# Side-chain choices for a minibinder against a SpoU-type methyltransferase

The target, from a Bacteroidota protein with a SpoU-type tRNA/rRNA methyltransferase domain: MQPNNFTTDFFGIGILNGKTPENLGVLWRTAQNLGASFIFTIGKRYAHQASDTHNSVKSMPYYHYKDFNDFFDHLPKGVRIVGVEKTETAIQLEDFEHPRRCVYLLGAEDHGLTREAIDRSHFLIQFKSEFSLNVAVAGSIVLYDRSRNKPFQ

The starting 68-residue binder: MSEEREKKLSDKIKEYAKKVPLHVFSPIFDYIDDNVGGKKPSEVSEELAKKIDEILDKAVEEYLKENQ

Co-folded model of the target and the binder:
């Protein structure tokens, strides 16, 4: 069974218009530990401190995209965009079946995802929390959920 | 068992991702979807595994040649 079953699990996680380099660093360490293939940012490039904070994870690729179109144009075909945003139509994380190939897209600390990003995501997911969560914490929860073996009901 | 072969492919893609933009992987993902996606484990052969690896190498080599 398993020797001939090639999986192409390929997922990344990134922050759109992020403002806090420390959040990228925390998310980066979590993503590497949970098997992500890459991490990315969209928007203005962070200051030099951001590159210094991820020296311990140099083995995982990092991509910077100028804007959403730049990101979208470099996304491989068949890779789904999973936006993380609390909206009425977003799928509850506990009910979400993670695509084998996808990127998780987190919004800015103060504004969340742009309307463009919401409209162009293949899926939107959310999970309940009493208060808003730090972007790196939210991303980590999503990646942990992906890492679990979730049976179909 | 088969997790080792899957890990080797995933690790190889991660290494290549350090050198090429992500869209370079589109042909390999298309091939997998066309030939492996939806197949039962018994339907995936050693020949398919080798072909997947060759398509990946070729896509990366072509990109690097064009962008030297």
């Amino acid at each position: 069974m398993q020797p001939n079953n090639f999986t192409t699990d390929f997922f990344g996680i990134g922050i759109l218009n992020g403002k806090t380099p420390e959040n990228l660093g925390v998310l980066w360490r979590t993503a590497q530990n949970l098997g992500a293939s890459f991490i990315f940012t969209i928007g203005k490039r962070y200051a030099h401190q951001a590159s210094d904070t991820h020296n311990s994870v140099k083995s995982m690729p990092y991509y910077h995209y100028k804007d959403f179109n730049d990101f979208f144009d470099h996304l491989p075909k068949g890779v789904r965009i999973v936006g993380v945003e609390k909206t009425e139509t977003a799928i509850q994380l506990e009910d979400f079946e993670h695509p084998r190939r996808c990127v998780y897209l987190l919004g800015a600390e103060d504004h969340g995802l742009t309307r463009e990003a919401i409209d162009r995501s293949h899926f939107l997911i959310q999970f309940k929390s009493e208060f808003s969560l730090n972007v790196a914490v939210a991303g980590s929860i999503v990646l942990y959920d992906r890492s679990r073996n979730k049976p179909f009901q | 068992m088969s997790e080792e072969r899957e890990k080797k492919l995933s690790d190889k893609i991660k290494e290549y991702a350090k050198k090429v933009p992500l869209h370079v992987f589109s042909p390999i993902f298309d091939y997998i979807d066309d030939n492996v996606g939806g197949k039962k484990p018994s339907e995936v052969s050693e020949e398919l595994a080798k072909k997947i690896d060759e398509i990946l190498d070729k896509a990366v080599e072509e990109y690097l040649k064009e962008n030297q």

The target site combines strand residues Phe10, Phe38, Tyr63 and Arg101 with surrounding loops, including those bearing Phe6, Pro61 and Lys77. All structures and binding effects here are computed, and none is measured.

Every substituted residue belongs to the binder. Each variant is made from and compared with the baseline, the best design so far, which stays unless a replacement is stated.

## Variant 1

Phe29, in helix 2, packs against target Phe10, Pro76, Val79 and Arg101. Asp30 grazes target Lys77, and Met1 has no steady contact. Is predicted binding enhanced by M1L, F29L and D30K together?

Result: No, the prediction is essentially unaltered. Leu29 keeps target Pro76 and Arg101, while Leu1 and Lys30 make no lasting contact. A smaller hydrophobic side chain apparently can serve at 29.

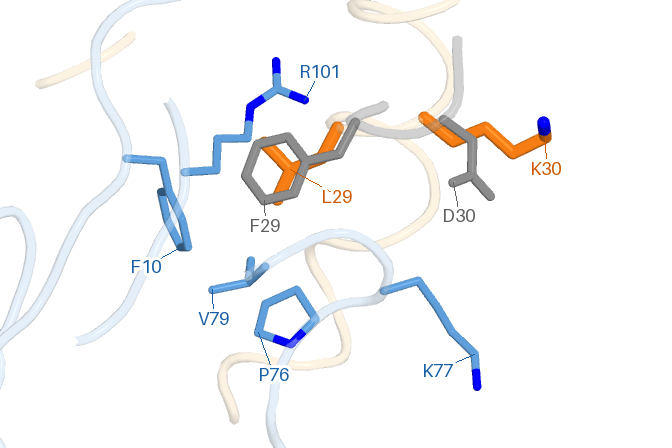
F29L and D30K near target Phe10, Pro76 and Lys77, with old side chains gray, new ones orange and target residues blue. The close-ups each come from a single predicted structure, whose polar contacts are dashed; the text counts only contacts that most of the models share.

## Variant 2

F29Q alone replaces the ring lying against target Phe10 and Pro76. Is this variant predicted to bind more tightly than the baseline?

Result: No, far less tightly, with no reliable pose in the model. A polar amide probably suits this greasy patch poorly.

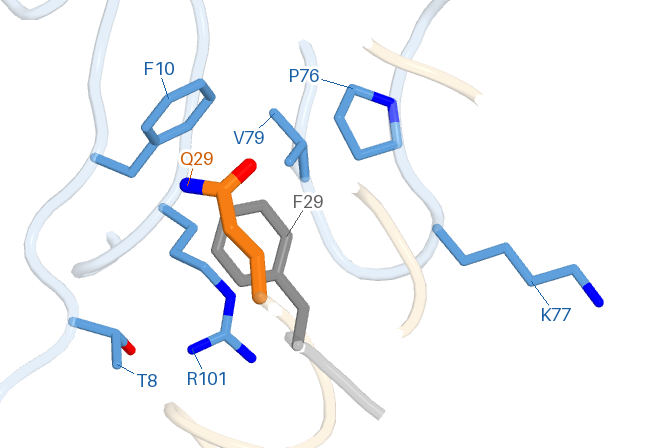
F29Q, laid onto the baseline pose, near target Phe10 and Pro76.

## Variant 3

Val36, in helix 2, only brushes target Phe6. Does V36A make the modelled association less stable?

Result: No, predicted stability is about the same. Ala36 packs against target Phe6, so valine's extra methyl groups seem dispensable.

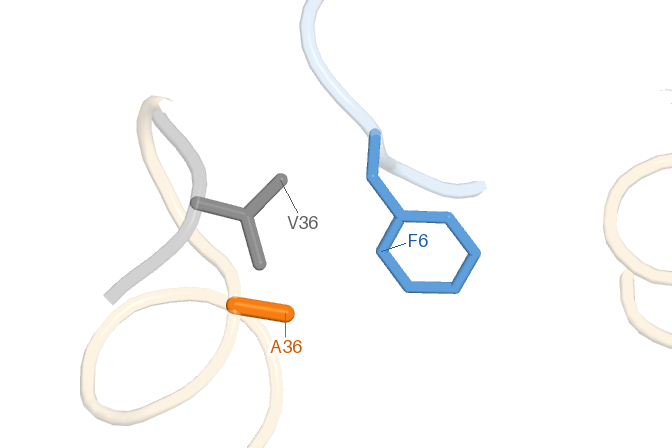
V36A beside target Phe6.

## Variant 4

Ser26, in helix 2, touches target Lys77 and hydrogen-bonds to its backbone; loop residue Lys39 has no steady partner. Which direction does predicted binding move with S26N and K39R?

Result: Upward in the model, making this the new baseline. Asn26 keeps the hydrogen bond and also reaches target Pro76, although binder His23 leaves target His74. Arg39 finds no partner, so asparagine's longer reach is the likelier cause, but it is not isolated.

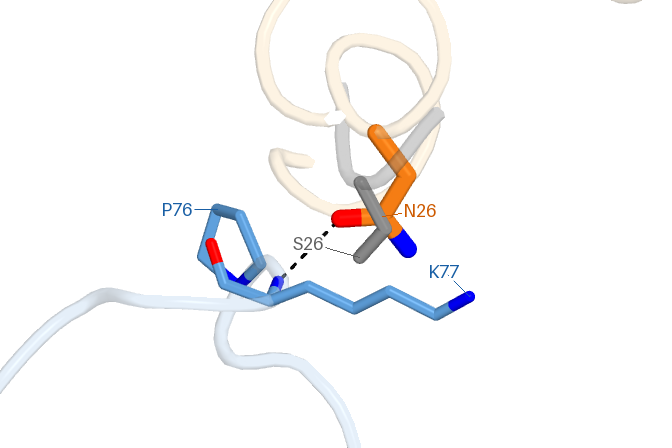
S26N beside target Pro76 and Lys77.

## Variant 5

Leu22, in helix 2, sits against target Phe10, Phe38, Tyr63 and Pro76. Phe29 shares that patch, and loop residue Pro41 touches target Phe6. Hypothetically, would L22P, F29Y and P41I make binding worse or better?

Result: Far worse, by prediction, and no pose is trustworthy. Proline may distort the helix, or tyrosine may bury a hydroxyl; the effects cannot be separated.

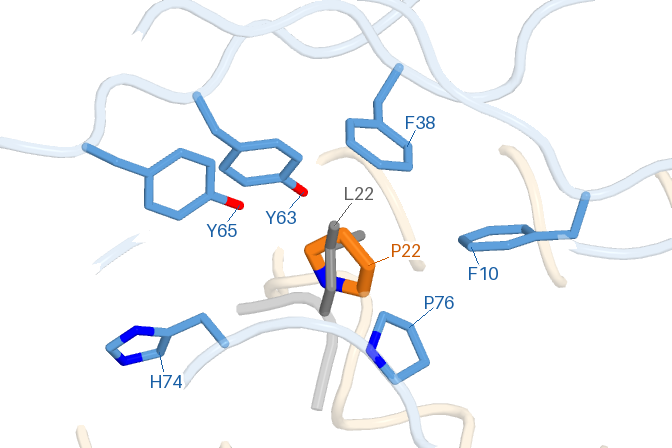
L22P near target Phe10, Phe38 and Tyr63.

## Variant 6

Phe29 rests on target Phe10, Pro76 and Arg101, while loop residue Lys40 skims target Phe6. Could F29I and K40P cost the binder some predicted grip?

Result: Yes, the modelled grip loosens greatly, and placement becomes uncertain. Since leucine is tolerated at 29, isoleucine's branching near the backbone may fit badly, or proline may strain the loop.

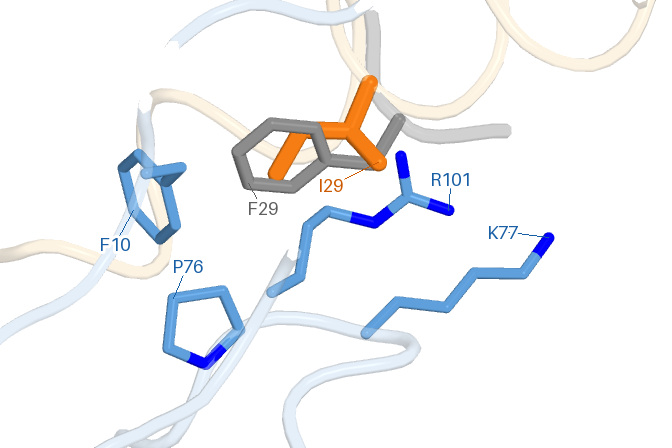
F29I near target Phe10, Pro76 and Arg101.

## Variant 7

Met1 is free of the target, whereas Leu22 and Phe29 both contact target Phe10 and Pro76. Is computed binding enhanced by M1K, L22Q and F29Y?

Result: No, it is predicted to be greatly diminished, without a dependable pose. Adding polar groups at both hydrophobic contacts is a plausible cause.

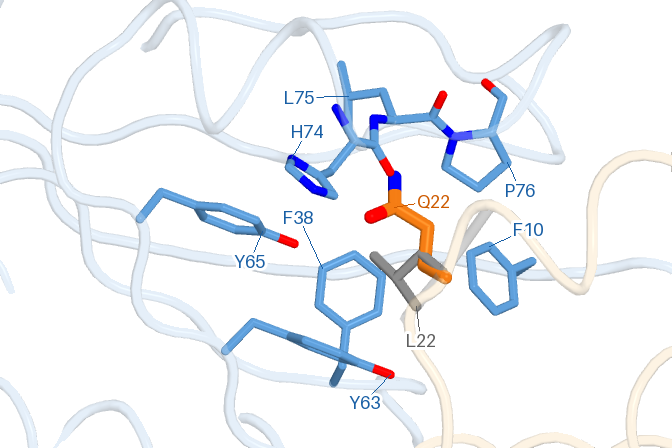
L22Q, laid onto the baseline pose, near target Phe38 and Tyr63.

## Variant 8

Ala17, in helix 1, packs against target Pro61, and its backbone hydrogen-bonds to target Tyr63. Is the A17K variant expected to bind more tightly than the baseline?

Result: No, far less tightly; the model cannot place it reliably. This close approach probably leaves no room for a long, charged side chain.

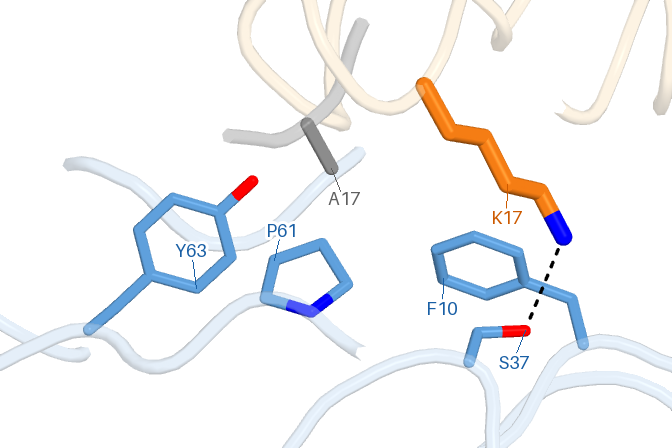
A17K near target Pro61 and Tyr63.

## Variant 9

Lys18, in helix 1, hydrogen-bonds to target Ser59 and touches target Pro61. Arg39 lacks a partner, and Pro41 meets target Phe6. Do K18E, R39E and P41K make the predicted association less stable?

Result: Yes, much less stable in the model, with no settled pose. Glutamate cannot donate hydrogen bonds as lysine does, but the two loop changes could equally be responsible.

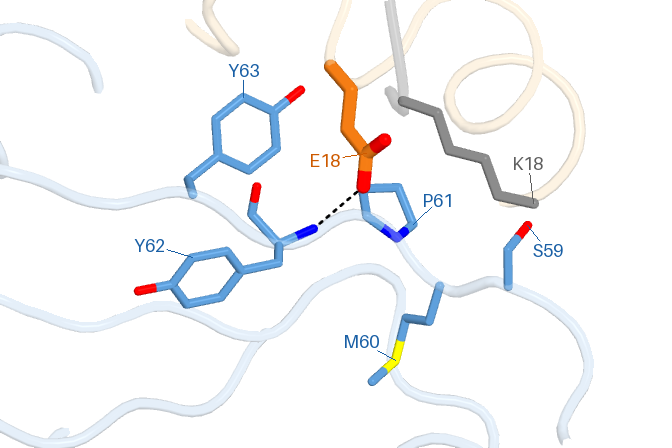
K18E near target Ser59 and Pro61.

## Variant 10

K18M removes the amine that hydrogen-bonds to target Ser59. Which direction does computed binding move?

Result: Nowhere; the prediction stays flat. Met18 lies along target Lys58, Ser59, Met60 and Pro61. Broader packing seems to offset the lost hydrogen bonds, so a positive charge appears optional.

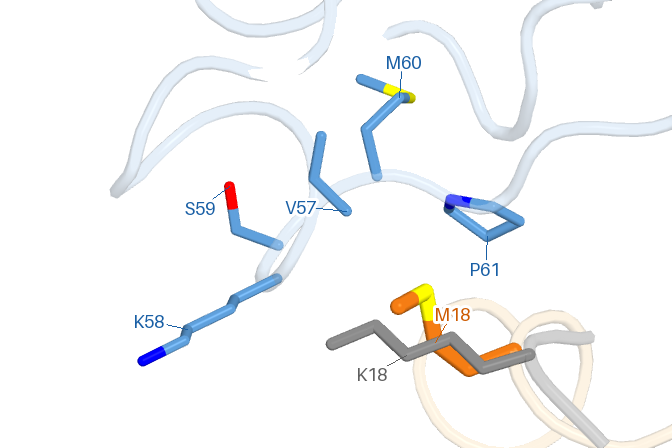
K18M along target Lys58 to Pro61.

## Variant 11

Glu6, in helix 1, packs against target Phe6. Hypothetically, would E6Y make binding worse or better?

Result: Better, as predicted, and this becomes the baseline. Tyr6 contacts target Thr7, Thr8, Pro151 and Phe152 and hydrogen-bonds to the backbone of target Asp9. Its broad ring likely helps by bridging the target's two terminal segments.

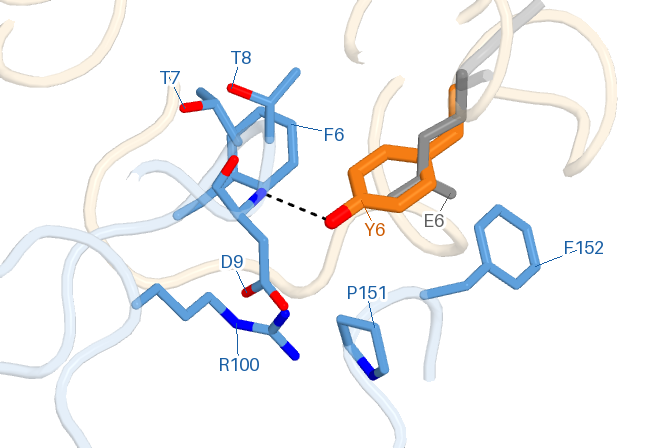
E6Y among target Thr7, Asp9, Pro151 and Phe152.

## Variant 12

Leu9, in helix 1, touches target Thr8, and Asp33, in helix 2, forms a salt bridge with target Arg101. Could L9F and D33K cost some modelled grip?

Result: Yes, the predicted grip loosens sharply, leaving no credible pose. Lysine would face a like charge, and phenylalanine may crowd its neighbours.

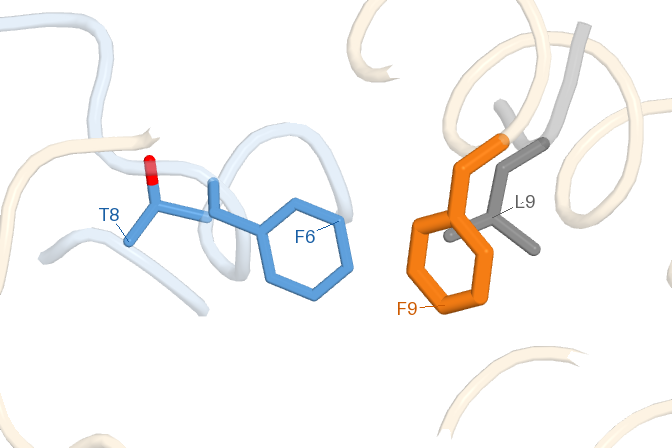
L9F near target Phe6 and Thr8.

## Variant 13

Loop residue Pro21 grazes target Tyr63, Leu22 fills the adjoining hydrophobic patch, and Asp30 now pairs with target Lys77. Is predicted binding enhanced by P21I, L22M and D30E?

Result: No, it is greatly diminished in the model, and the pose is unresolved. The contacts do not explain this; proline may be needed to shape the start of helix 2.

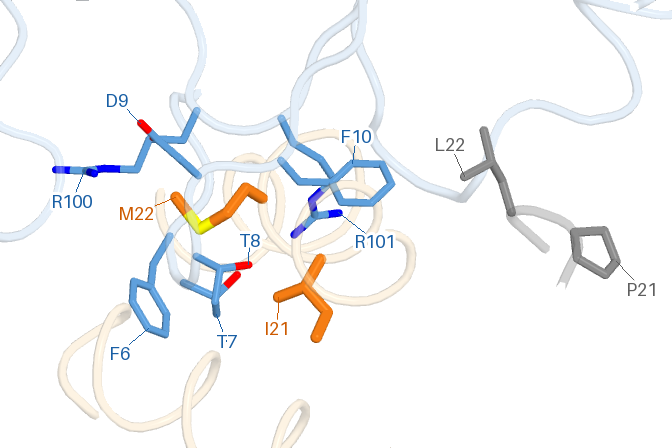
L22M and P21I, laid onto the baseline pose, with target Phe6 to Phe10 and Arg101.

## Variant 14

Glu3, in helix 1, touches target Phe152, while Pro41 now nestles against target Phe6, Arg100, Pro151 and Phe152. With E3L and P41V, is the binder predicted to bind more tightly?

Result: No, less tightly in the model. Leu3 keeps its contact, but Val41 loses target Arg100 and Pro151, and binder Tyr6 also leaves target Pro151. Proline's rigid ring may organize this corner, though E3L could contribute.

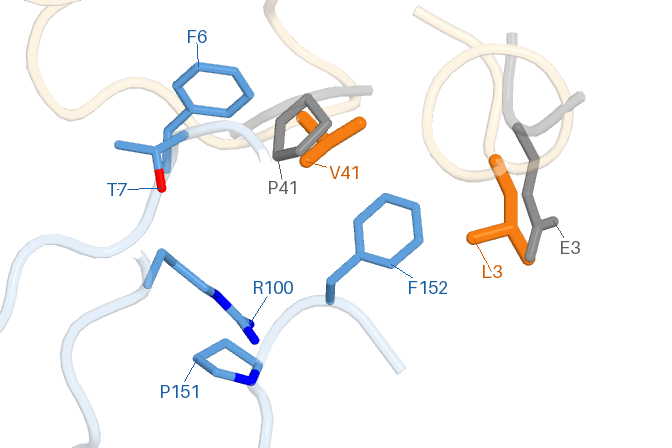
P41V and E3L near target Pro151 and Phe152.

## Variant 15

Val36 now packs against target Phe6. Loop residue Ser42 touches target Phe152 and shares a backbone hydrogen bond with it; Asp53, in helix 3, has no steady contact. Do V36A, S42D and D53E make the computed association less stable?

Result: No, it is predicted to be more stable, and all three enter the baseline. Asp42 keeps the packing without the hydrogen bond, Ala36 brushes target Thr7, and Glu53 stays free. Helix 1 gains a hydrogen bond from Ser10 to target Asp9, while binder Ala17 loses its contacts. No single substitution clearly explains the gain.

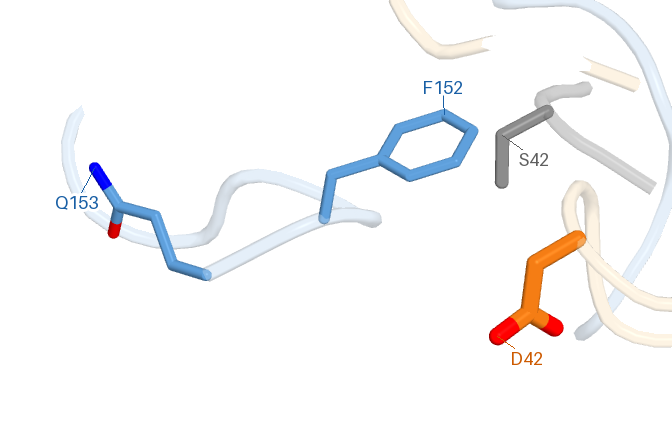
S42D beside target Phe152 and Gln153.

## Variant 16

Ser2 skims target Phe152, Asp33 pairs with target Arg101, and Arg39 now shares a backbone hydrogen bond with target Phe6. Which direction does predicted binding move with S2I, D33H and R39S?

Result: Steeply downward in the model, with no convincing pose. As in variant 12, the acid facing target Arg101 is gone, a likely but unisolated cause.

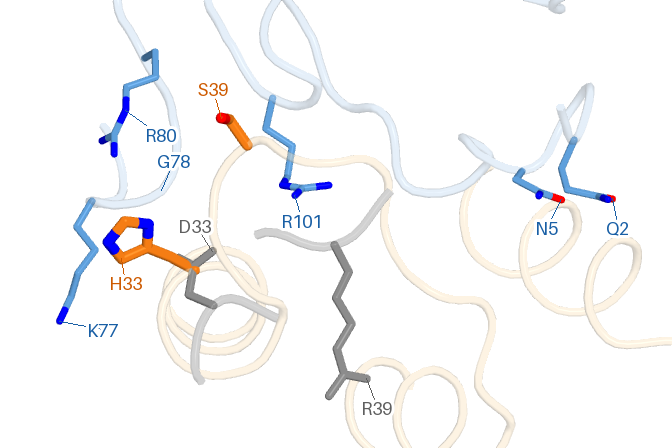
D33H and R39S with target Asn5, Lys77 and Arg101.

## Variant 17

Leu22 and Phe29 flank target Phe10 and Pro76, and Pro41 contacts target Pro151 and Phe152. Hypothetically, would L22V, F29Q and P41Q make binding worse or better?

Result: Far worse, by prediction, with no reliable placement. F29Q is damaging alone in variant 2 and may suffice here.

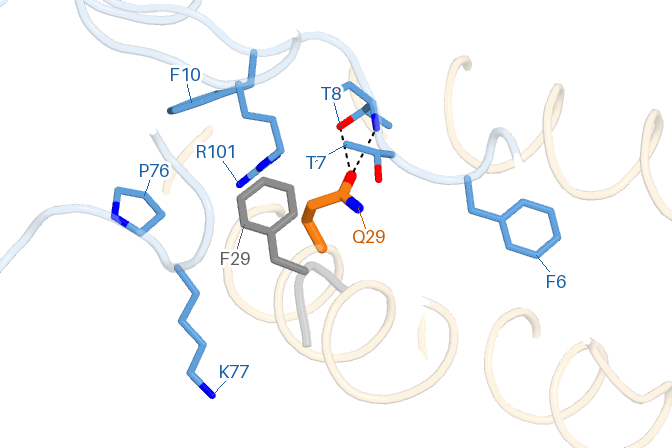
F29Q near target Phe10, Pro76 and Lys77.

## Variant 18

Ser2 lies at the edge of target Phe152; Asn26 packs against target Lys77 and hydrogen-bonds to its backbone. Could S2D and N26S cost some predicted grip?

Result: Yes, the modelled grip loosens greatly. Ser26 keeps the hydrogen bond, but both it and binder Phe29 stop packing against target Lys77. Asp2 remains peripheral. Together with variant 4, this suggests that asparagine's extra bulk matters, though S2D may contribute.

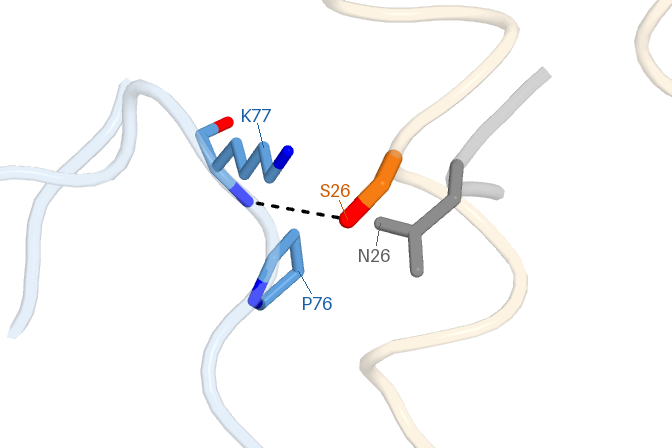
N26S beside target Pro76 and Lys77.

## Variant 19

Ile13, in helix 1, packs against target Thr8 and Phe10; Asp57, in helix 3, has no steady partner. Is computed binding enhanced by I13L and D57E?

Result: No, the prediction is essentially unaltered. Leu13 makes the same contacts and Glu57 none, so either hydrophobic isomer seems to fit at 13.

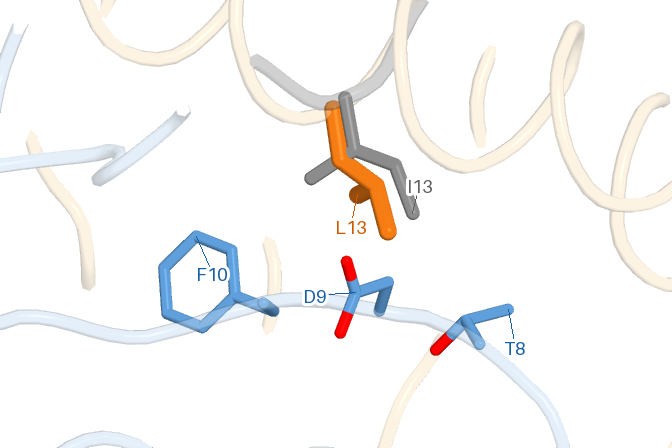
I13L near target Thr8 and Phe10.

## What the predictions favor

The best design is variant 15, carrying E6Y, S26N, V36A, K39R, S42D and D53E: MSEERYKKLSDKIKEYAKKVPLHVFNPIFDYIDDNAGGRKPDEVSEELAKKIEEILDKAVEEYLKENQ

It is predicted to bind far better than the starting binder, with a confidently modelled interface.

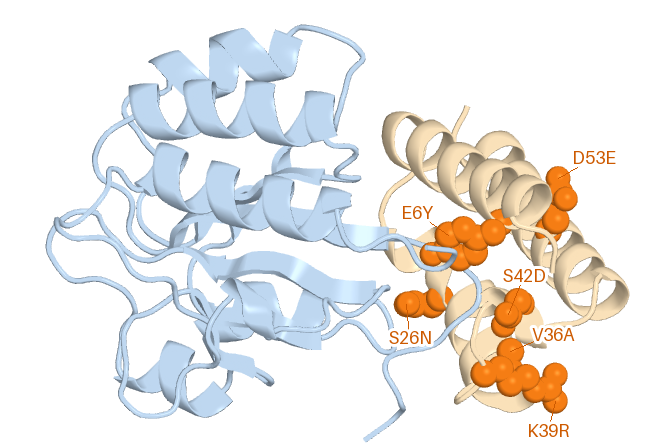
The final complex, with the target pale blue, the binder pale orange and side chains that differ from the start as orange spheres.

The predictions favor hydrophobic side chains on the patch around target Phe10 and Pro76: isoleucine or leucine at binder position 13, leucine at 22, and phenylalanine at 29, where leucine is tolerated. At the target's termini, they favor binder Tyr6 and Pro41 against target Pro151 and Phe152.

Around that core, they favor binder Asn26 against target Lys77 and binder Asp33 opposite target Arg101. Binder position 18 accepts lysine or methionine, and 36 valine or alanine.

The clearest things to avoid in the binder are glutamine at 29 and lysine at 17, each strongly unfavorable alone in the predictions. Replacing binder Leu22, Asp33 or Pro41 also looks risky, although that evidence comes only from combined substitutions.